The target is a bacterial HEPN AbiU2-like domain-containing protein. Its binding site consists of exposed strands and their connecting loops, bordered by a short stretch of helix.

Target sequence: MPELDFMTRSDIESAIRRIDELFACQIFTQANSRHVLFRAAFIELLIALRDLMYKTEAFSSRINFDDDVKKLARVNDVSDLIKYVRDALCHPDSENHYIEAGMKATFNVAFGRCNLLSIGDFVQASLYEDDICFFFGSHGIYLQRHVVRAFNEAKAKLQPLLAVPL

Starting 85-residue minibinder: MRKVKFKTKSGTEVTLWDTDRVFVSLNVVINPNPDDEEDTVAVLVRYSDEDPDTFVVEIQLKGAPKPKRVEVPPDDEVVEVDLED

The two are predicted to dock like this:
């Protein structure tokens, strides 16, 4: 098992703390969906989570579950999906905003089970009453089923490395 | 549950739902005919600044000077929009 140097360990612990704080502040709720910081909080969450996922793969193993992950646009598992979404959030010109050439639909949010839009045969719809789905192009990422689960798996994989005294 | 429906110039059907469960900042650009870039429609979905319960869809045709604004108050169900002049 590779050892974490001091700076890498500090970065991991900081990311975990930041994500915990974002979840604890309750901003990702329907009541706060119009809050001016709602979008900014999600951007921060995905930046921190993507970094944590990268370090988890580098120092432990890839988080690769694919439940509710569409196999499109070079996305095959949740780690790919999180990278896809972070890239869209950080890059306004990203192809990740597009369903296909000429059809842009991005940062749409569904609380619970509902439809948002259809364009011909394409439908953006959230399938779960107990979750929140964020849409970017042809992809949707679920707060509980994807983001929270990936975060918890990352913490579990990194815990043995964090338990080693510096 | 409110919806706005329209067809693009090439006949592609578009439906936009207001589902009270959604932070609605829809930014949709549709070019349904790749050989005709002038057949592009941009859609913005929001709520009215003047009346926060009114669902608003703005439909911008490429080259048009103004978007077509569709307002759906809370008691309406479905608004079908004809994009022809």
């Amino acid at each position: 098992m590779p050892e974490l140097d001091f700076m890498t360990r500090s970065d991991i612990e900081s990311a975990i703390r930041r994500i915990d704080e974002l979840f604890a502040c309750q901003i990702f709720t329907q009541a706060n969906s119009r809050h001016v910081l709602f979008r900014a909080a999600f951007i921060e969450l995905l930046i921190a989570l993507r970094d944590l996922m990268y370090k988890t793969e580098a120092f432990s193993s890839r988080i690769n579950f694919d439940d509710d992950v569409k196999k499109l646009a070079r996305v095959n598992d949740v780690s790919d999906l999180i990278k896809y979404v972070r890239d869209a959030l950080c890059h306004p010109d990203s192809e990740n905003h597009y369903i296909e050439a000429g059809m842009k639909a991005t940062f749409n949010v569904a609380f619970g089970r509902c439809n948002l839009l259809s364009i011909g045969d394409f439908v953006q719809a959230s399938l779960y009453e107990d979750d929140i789905c964020f849409f970017f192009g042809s992809h949707g990422i679920y707060l509980q089923r994807h983001v929270v689960r990936a975060f918890n798996e990352a913490k579990a994989k990194l815990q043995p490395l964090l338990a080693v005294p510096l | 549950m409110r919806k706005v429906k329209f067809k693009t110039k090439s006949g592609t059907e578009v439906t936009l739902w207001d589902t009270d469960r959604v932070f609605v900042s829809l930014n949709v650009v549709i070019n349904p005919n790749p050989d005709d870039e002038e057949d592009t429609v941009a859609v913005l979905v929001r709520y009215s600044d003047e009346d926060p319960d009114t669902f608003v869809v703005e439909i911008q045709l490429k080259g048009a000077p103004k978007p077509k604004r569709v307002e759906v108050p809370p008691d309406d169900e479905v608004v079908e929009v004809d994009l022809e002049d």

The binder's second strand pairs through backbone hydrogen bonds with target Leu116, Ser118 and Gly120, and its third with Gly102 and Lys104. The loop between them reaches target Gln30, Phe111 and Glu129. All structures and outcomes here are computed predictions, not measurements. Each design mutates the running best, initially the starting sequence.

The predicted affinity conferred by valine in place of Ser25 and tryptophan in place of Asn27 roughly equals that of the running best. These binder positions, in the loop and third strand, only graze the target around Asn108 before and after. The added bulk finds no new packing, and neither mutation is kept.

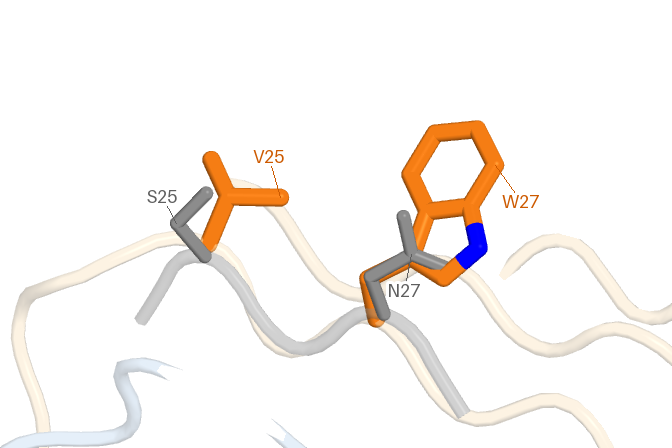
Valine in place of Ser25 and tryptophan in place of Asn27, with old side chains gray and new ones orange; target residues, blue in close-ups, are too distant to appear. Here and below, any dashes link polar atoms that lie close in one sampled model; the text follows the consensus of the predictions, so the two can differ.

For arginine in place of Leu26 and tyrosine in place of Val28, both in the third strand, the model expects binding to rise. Leu26 rests on target Asn108 and Leu117, whereas arginine lies against Leu116 and hydrogen-bonds to its backbone. Val28 scarcely reaches the target, but tyrosine packs against Ala105 and Leu117 and hydrogen-bonds to Gln124. Both long side chains combine packing with a polar tip, a plausible source of their joint gain. Both are carried forward.

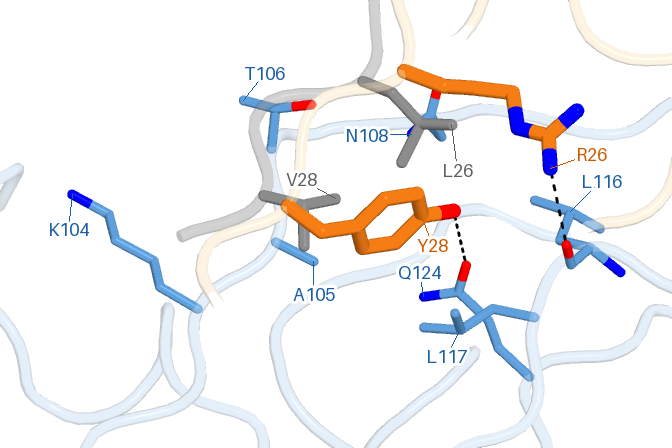
Arginine in place of Leu26 and tyrosine in place of Val28, near target Ala105, Leu116, Leu117 and Gln124.

Against the running best, tyrosine in place of Thr15 and isoleucine in place of Arg21 are predicted to leave a poorer binder. Tyrosine keeps the second strand's backbone bond to target Ser118 and adds packing there. In the loop, isoleucine contacts target Val109, Ala110 and Leu116 but forfeits arginine's salt bridge to Glu129 and backbone bond to Phe111. The new packing apparently does not compensate.

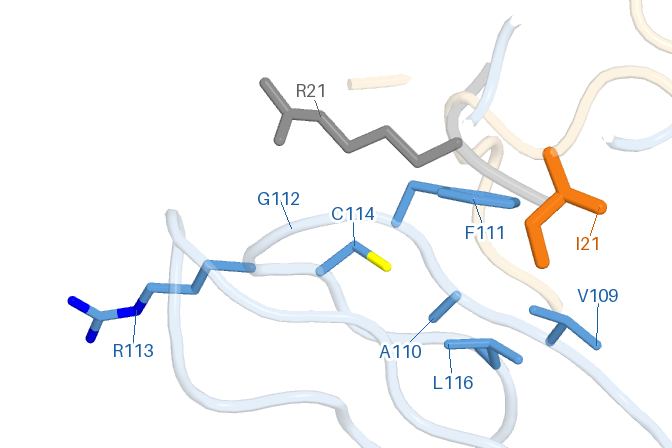
Isoleucine in place of Arg21, beside target Val109, Ala110, Phe111 and Leu116.

Tyrosine in place of Leu16, together with aspartate in place of Arg21, makes the binder attach less well in the model. Second-strand position 16 still meets target Leu117, but aspartate makes no lasting contact. A short, acidic side chain cannot reproduce the salt bridge and may be repelled by target Glu129.

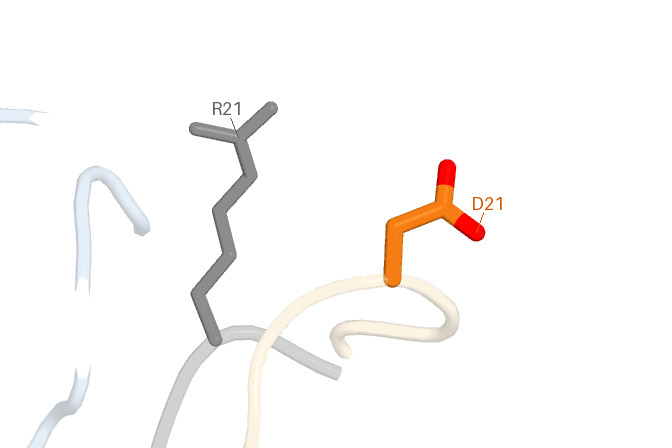
Aspartate in place of Arg21, with the old binder overlaid on the new pose and no target residue near enough to draw.

According to the prediction, the variant with glutamine in place of Trp17 and isoleucine in place of Val22 binds worse than the running best. The tryptophan spans target Asn115 through Ser118; glutamine retains the backbone bond to Leu116 but packs only against Asn115. In the loop, isoleucine loses valine's hold on target Asn108, Ala110 and Leu116. Either loss of packing could be responsible.

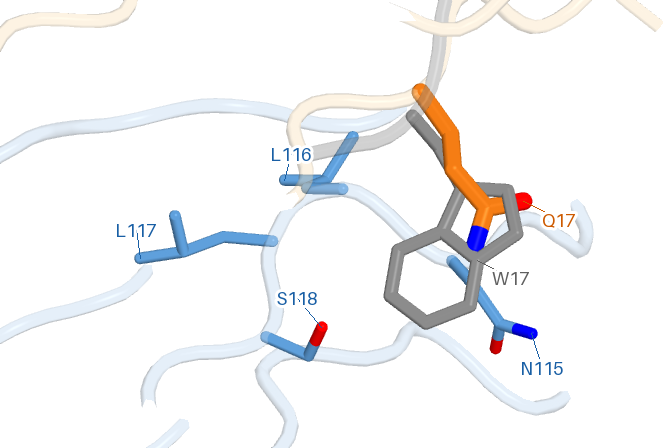
Glutamine in place of Trp17, alongside target Asn115, Leu116, Leu117 and Ser118.

With aspartate in place of Phe23, the binder is expected to bind more tightly. The loop's phenylalanine lies against target Gln30, Ser33 and Phe111, while aspartate hydrogen-bonds to Ser33 and packs against Arg34. This polar patch, with its positive arginine, seems to suit a small carboxylate better than an aromatic ring. The mutation joins the running best.

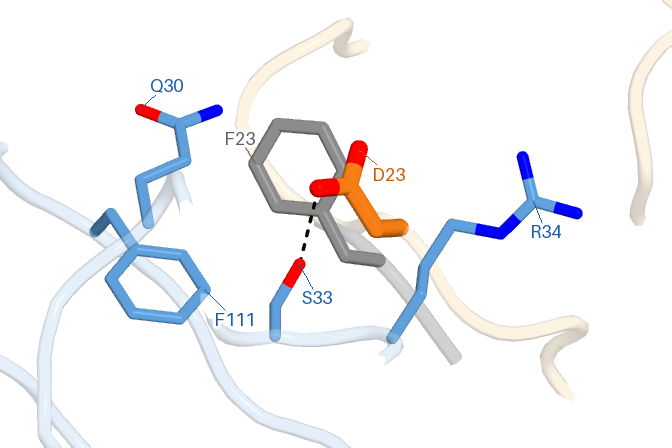
Aspartate in place of Phe23, near target Gln30, Ser33, Arg34 and Phe111.

The computed affinity conferred by glycine in place of Ser25 and aspartate in place of Glu77 exceeds that of the running best. Position 25 only brushes target Thr106 and Asn108 with either residue, and position 77, in another loop, has no stable contact. The contacts do not explain the gain, although glycine might ease the bend into the third strand. Both mutations are kept.

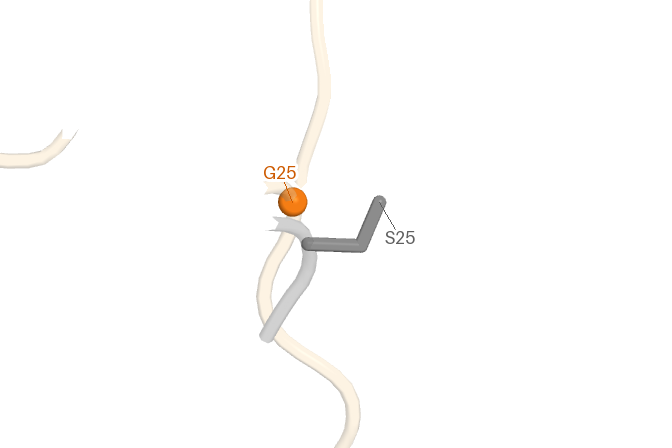
Glycine in place of Ser25, with no target residue close enough to show.

For leucine in place of Thr12 and isoleucine in place of Arg21, the model expects binding to fall. Leucine loses threonine's second-strand packing against target Ile119. Isoleucine gives up target Phe111, Cys114 and Glu129, and this time merely skims Ser33 and Arg34. Greater hydrophobicity brings neither position a firm contact.

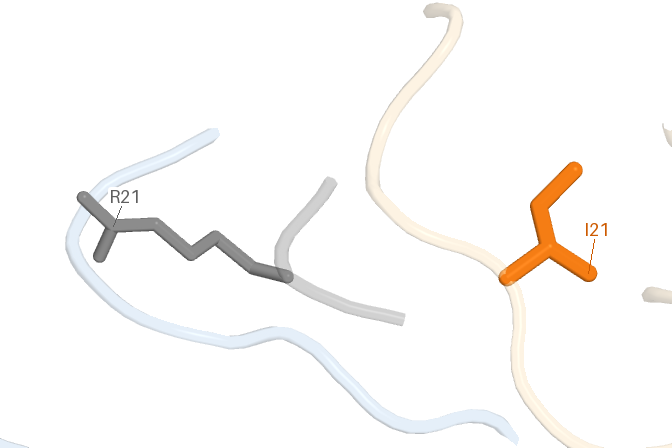
Isoleucine in place of Arg21, with the old binder superimposed on the new pose and no target residue within drawing range.

Lysine in place of Leu16 and tyrosine in place of Gly25 are predicted to leave a far poorer binder. Lysine still touches target Leu117 but brings a charge to a hydrophobic contact. Tyrosine gains packing against target Phe107, yet binder Thr12 loses Ile119 and binder Asp23 loses a hydrogen bond to target Gln30. The ring may displace the loop, though the two effects cannot be separated.

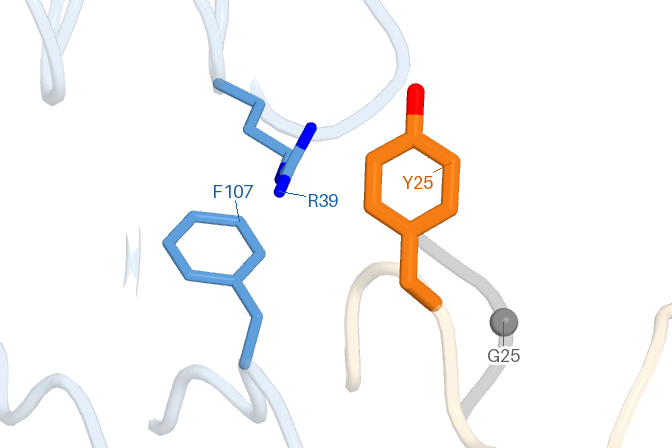
Tyrosine in place of Gly25, near target Arg39 and Phe107, with the old binder laid over the new pose.

Glutamate in place of Leu16, on its own, weakens modelled binding. Both side chains pack against target Leu117, so the difference probably lies in chemistry: a carboxylate is costly to shield from water beside a nonpolar partner.

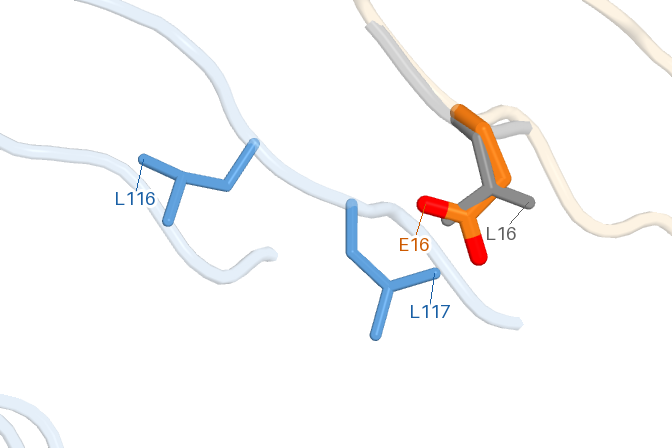
Glutamate in place of Leu16, next to target Leu116 and Leu117.

According to the prediction, the variant with glutamine in place of Glu13 and histidine in place of Arg21 binds worse than the running best. Glutamine preserves the second strand's backbone bond to target Gly120. Histidine keeps target Phe111 and Cys114, even adding a hydrogen bond to the Phe111 backbone, but forms no salt bridge with Glu129. Arginine's length and dependable charge therefore appear to matter.

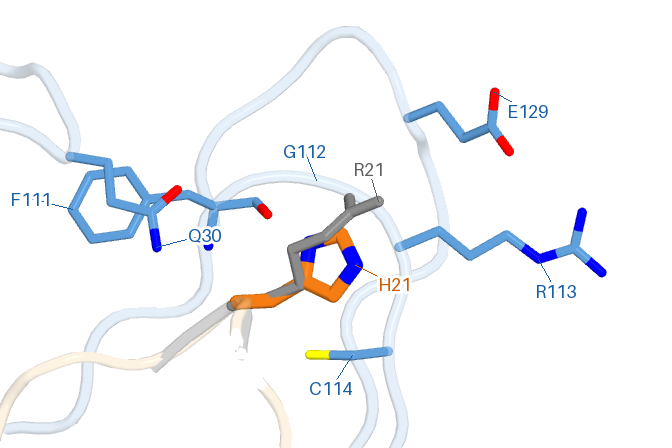
Histidine in place of Arg21, among target Phe111, Cys114 and Glu129.

With leucine in place of Arg26 and methionine in place of Tyr28, the binder is expected to bind much less tightly. Leucine retains only target Asn108, and methionine only Ala105. The hydrogen bonds to target Leu116 and Gln124 disappear, along with packing against Met103, Leu116 and Leu117, suggesting that nonpolar bulk alone serves this strand poorly.

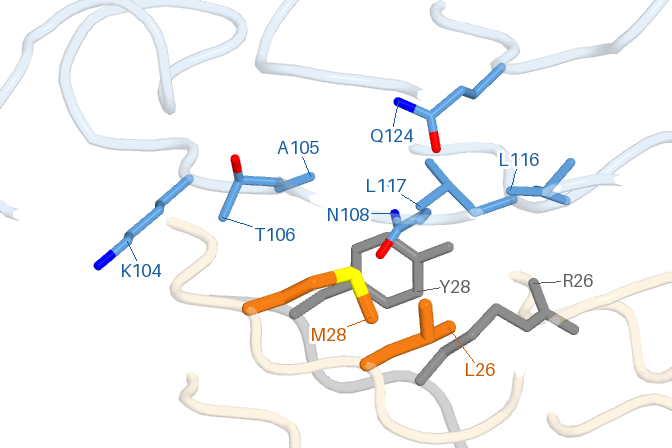
Leucine in place of Arg26 and methionine in place of Tyr28, near target Ala105, Asn108, Leu116 and Gln124.

The predicted affinity conferred by histidine in place of Arg21 and alanine in place of Val22 trails that of the running best. Histidine again lacks the salt bridge to target Glu129, and alanine seems too small to maintain valine's packing against Ala110 and Leu116. Neighboring binder Asp23 also loses contacts with target Gln30 and Arg34.

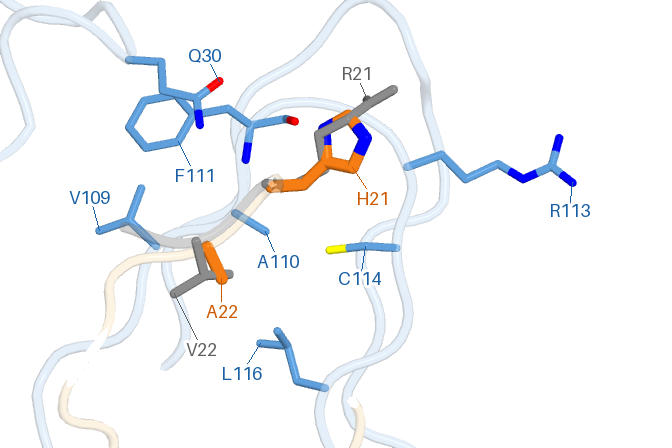
Histidine in place of Arg21 and alanine in place of Val22, beside target Ala110, Phe111, Cys114 and Leu116.

For glutamate in place of Tyr28 and leucine in place of Pro32, the model expects binding to fall sharply. Position 32, just past the third strand, hardly meets the target with either residue. Glutamate loses tyrosine's packing against target Met103, Ala105 and Leu117 and its bond to Gln124. That loss is the likelier cause, although removing proline could also loosen the backbone.

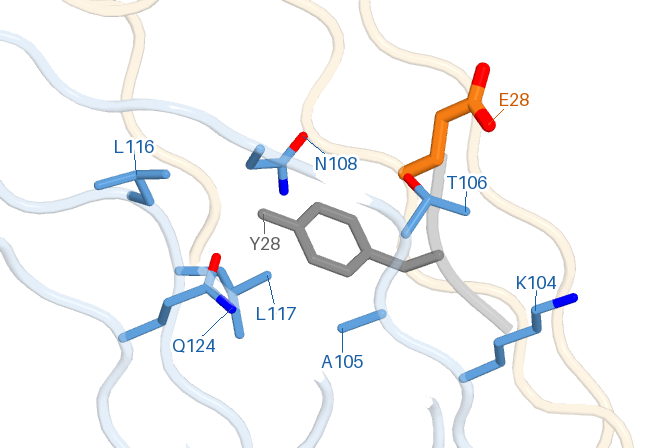
Glutamate in place of Tyr28, near target Ala105, Leu117 and Gln124.

Asparagine in place of Arg26 is predicted to leave a far poorer binder. Arginine's packing against target Asn108 and Leu116 and its hydrogen bond to the Leu116 backbone give way to a main-chain bond with Thr106. Binder Asp23 gains a salt bridge to target Arg34 but loses Gln30. This single mutation indicates that position 26 needs reach as well as polarity.

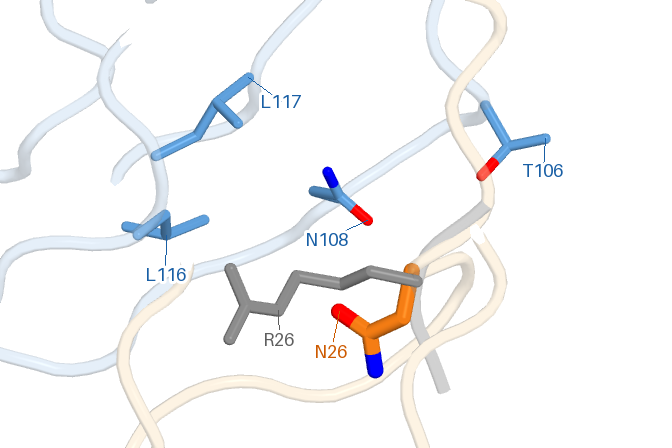
Asparagine in place of Arg26, near target Thr106, Asn108 and Leu116.

The best design overall carries Asp23, Gly25, Arg26, Tyr28 and Asp77. Its interface is modelled with confidence, and it is predicted to bind far better than the starting design.

Final sequence: MRKVKFKTKSGTEVTLWDTDRVDVGRNYVINPNPDDEEDTVAVLVRYSDEDPDTFVVEIQLKGAPKPKRVEVPPDDDVVEVDLED

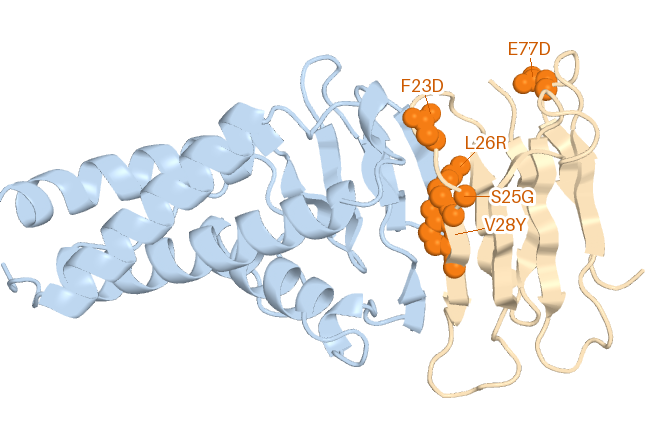
The whole final complex, with the target pale blue, the binder pale orange and side chains that differ from the start as orange spheres.

The predictions favor a binder that pairs its backbone with both target strand edges and covers the surface between them. Arg26 supplies a long hydrogen-bond donor for the target Leu116 backbone, and Tyr28 an aromatic ring over Met103, Ala105 and Leu117 with a hydroxyl for Gln124. Position 16 favors nonpolar leucine against target Leu117, and position 23 a small acidic residue beside target Gln30, Ser33 and Arg34. Evidence from paired mutations also supports arginine at 21 for target Glu129, tryptophan at 17, valine at 22 and glycine at 25. The changes to avoid are shortening Arg26, removing the Tyr28 ring, placing charge at 16 and, less certainly, giving up the Arg21 salt bridge or putting a bulky ring at 25.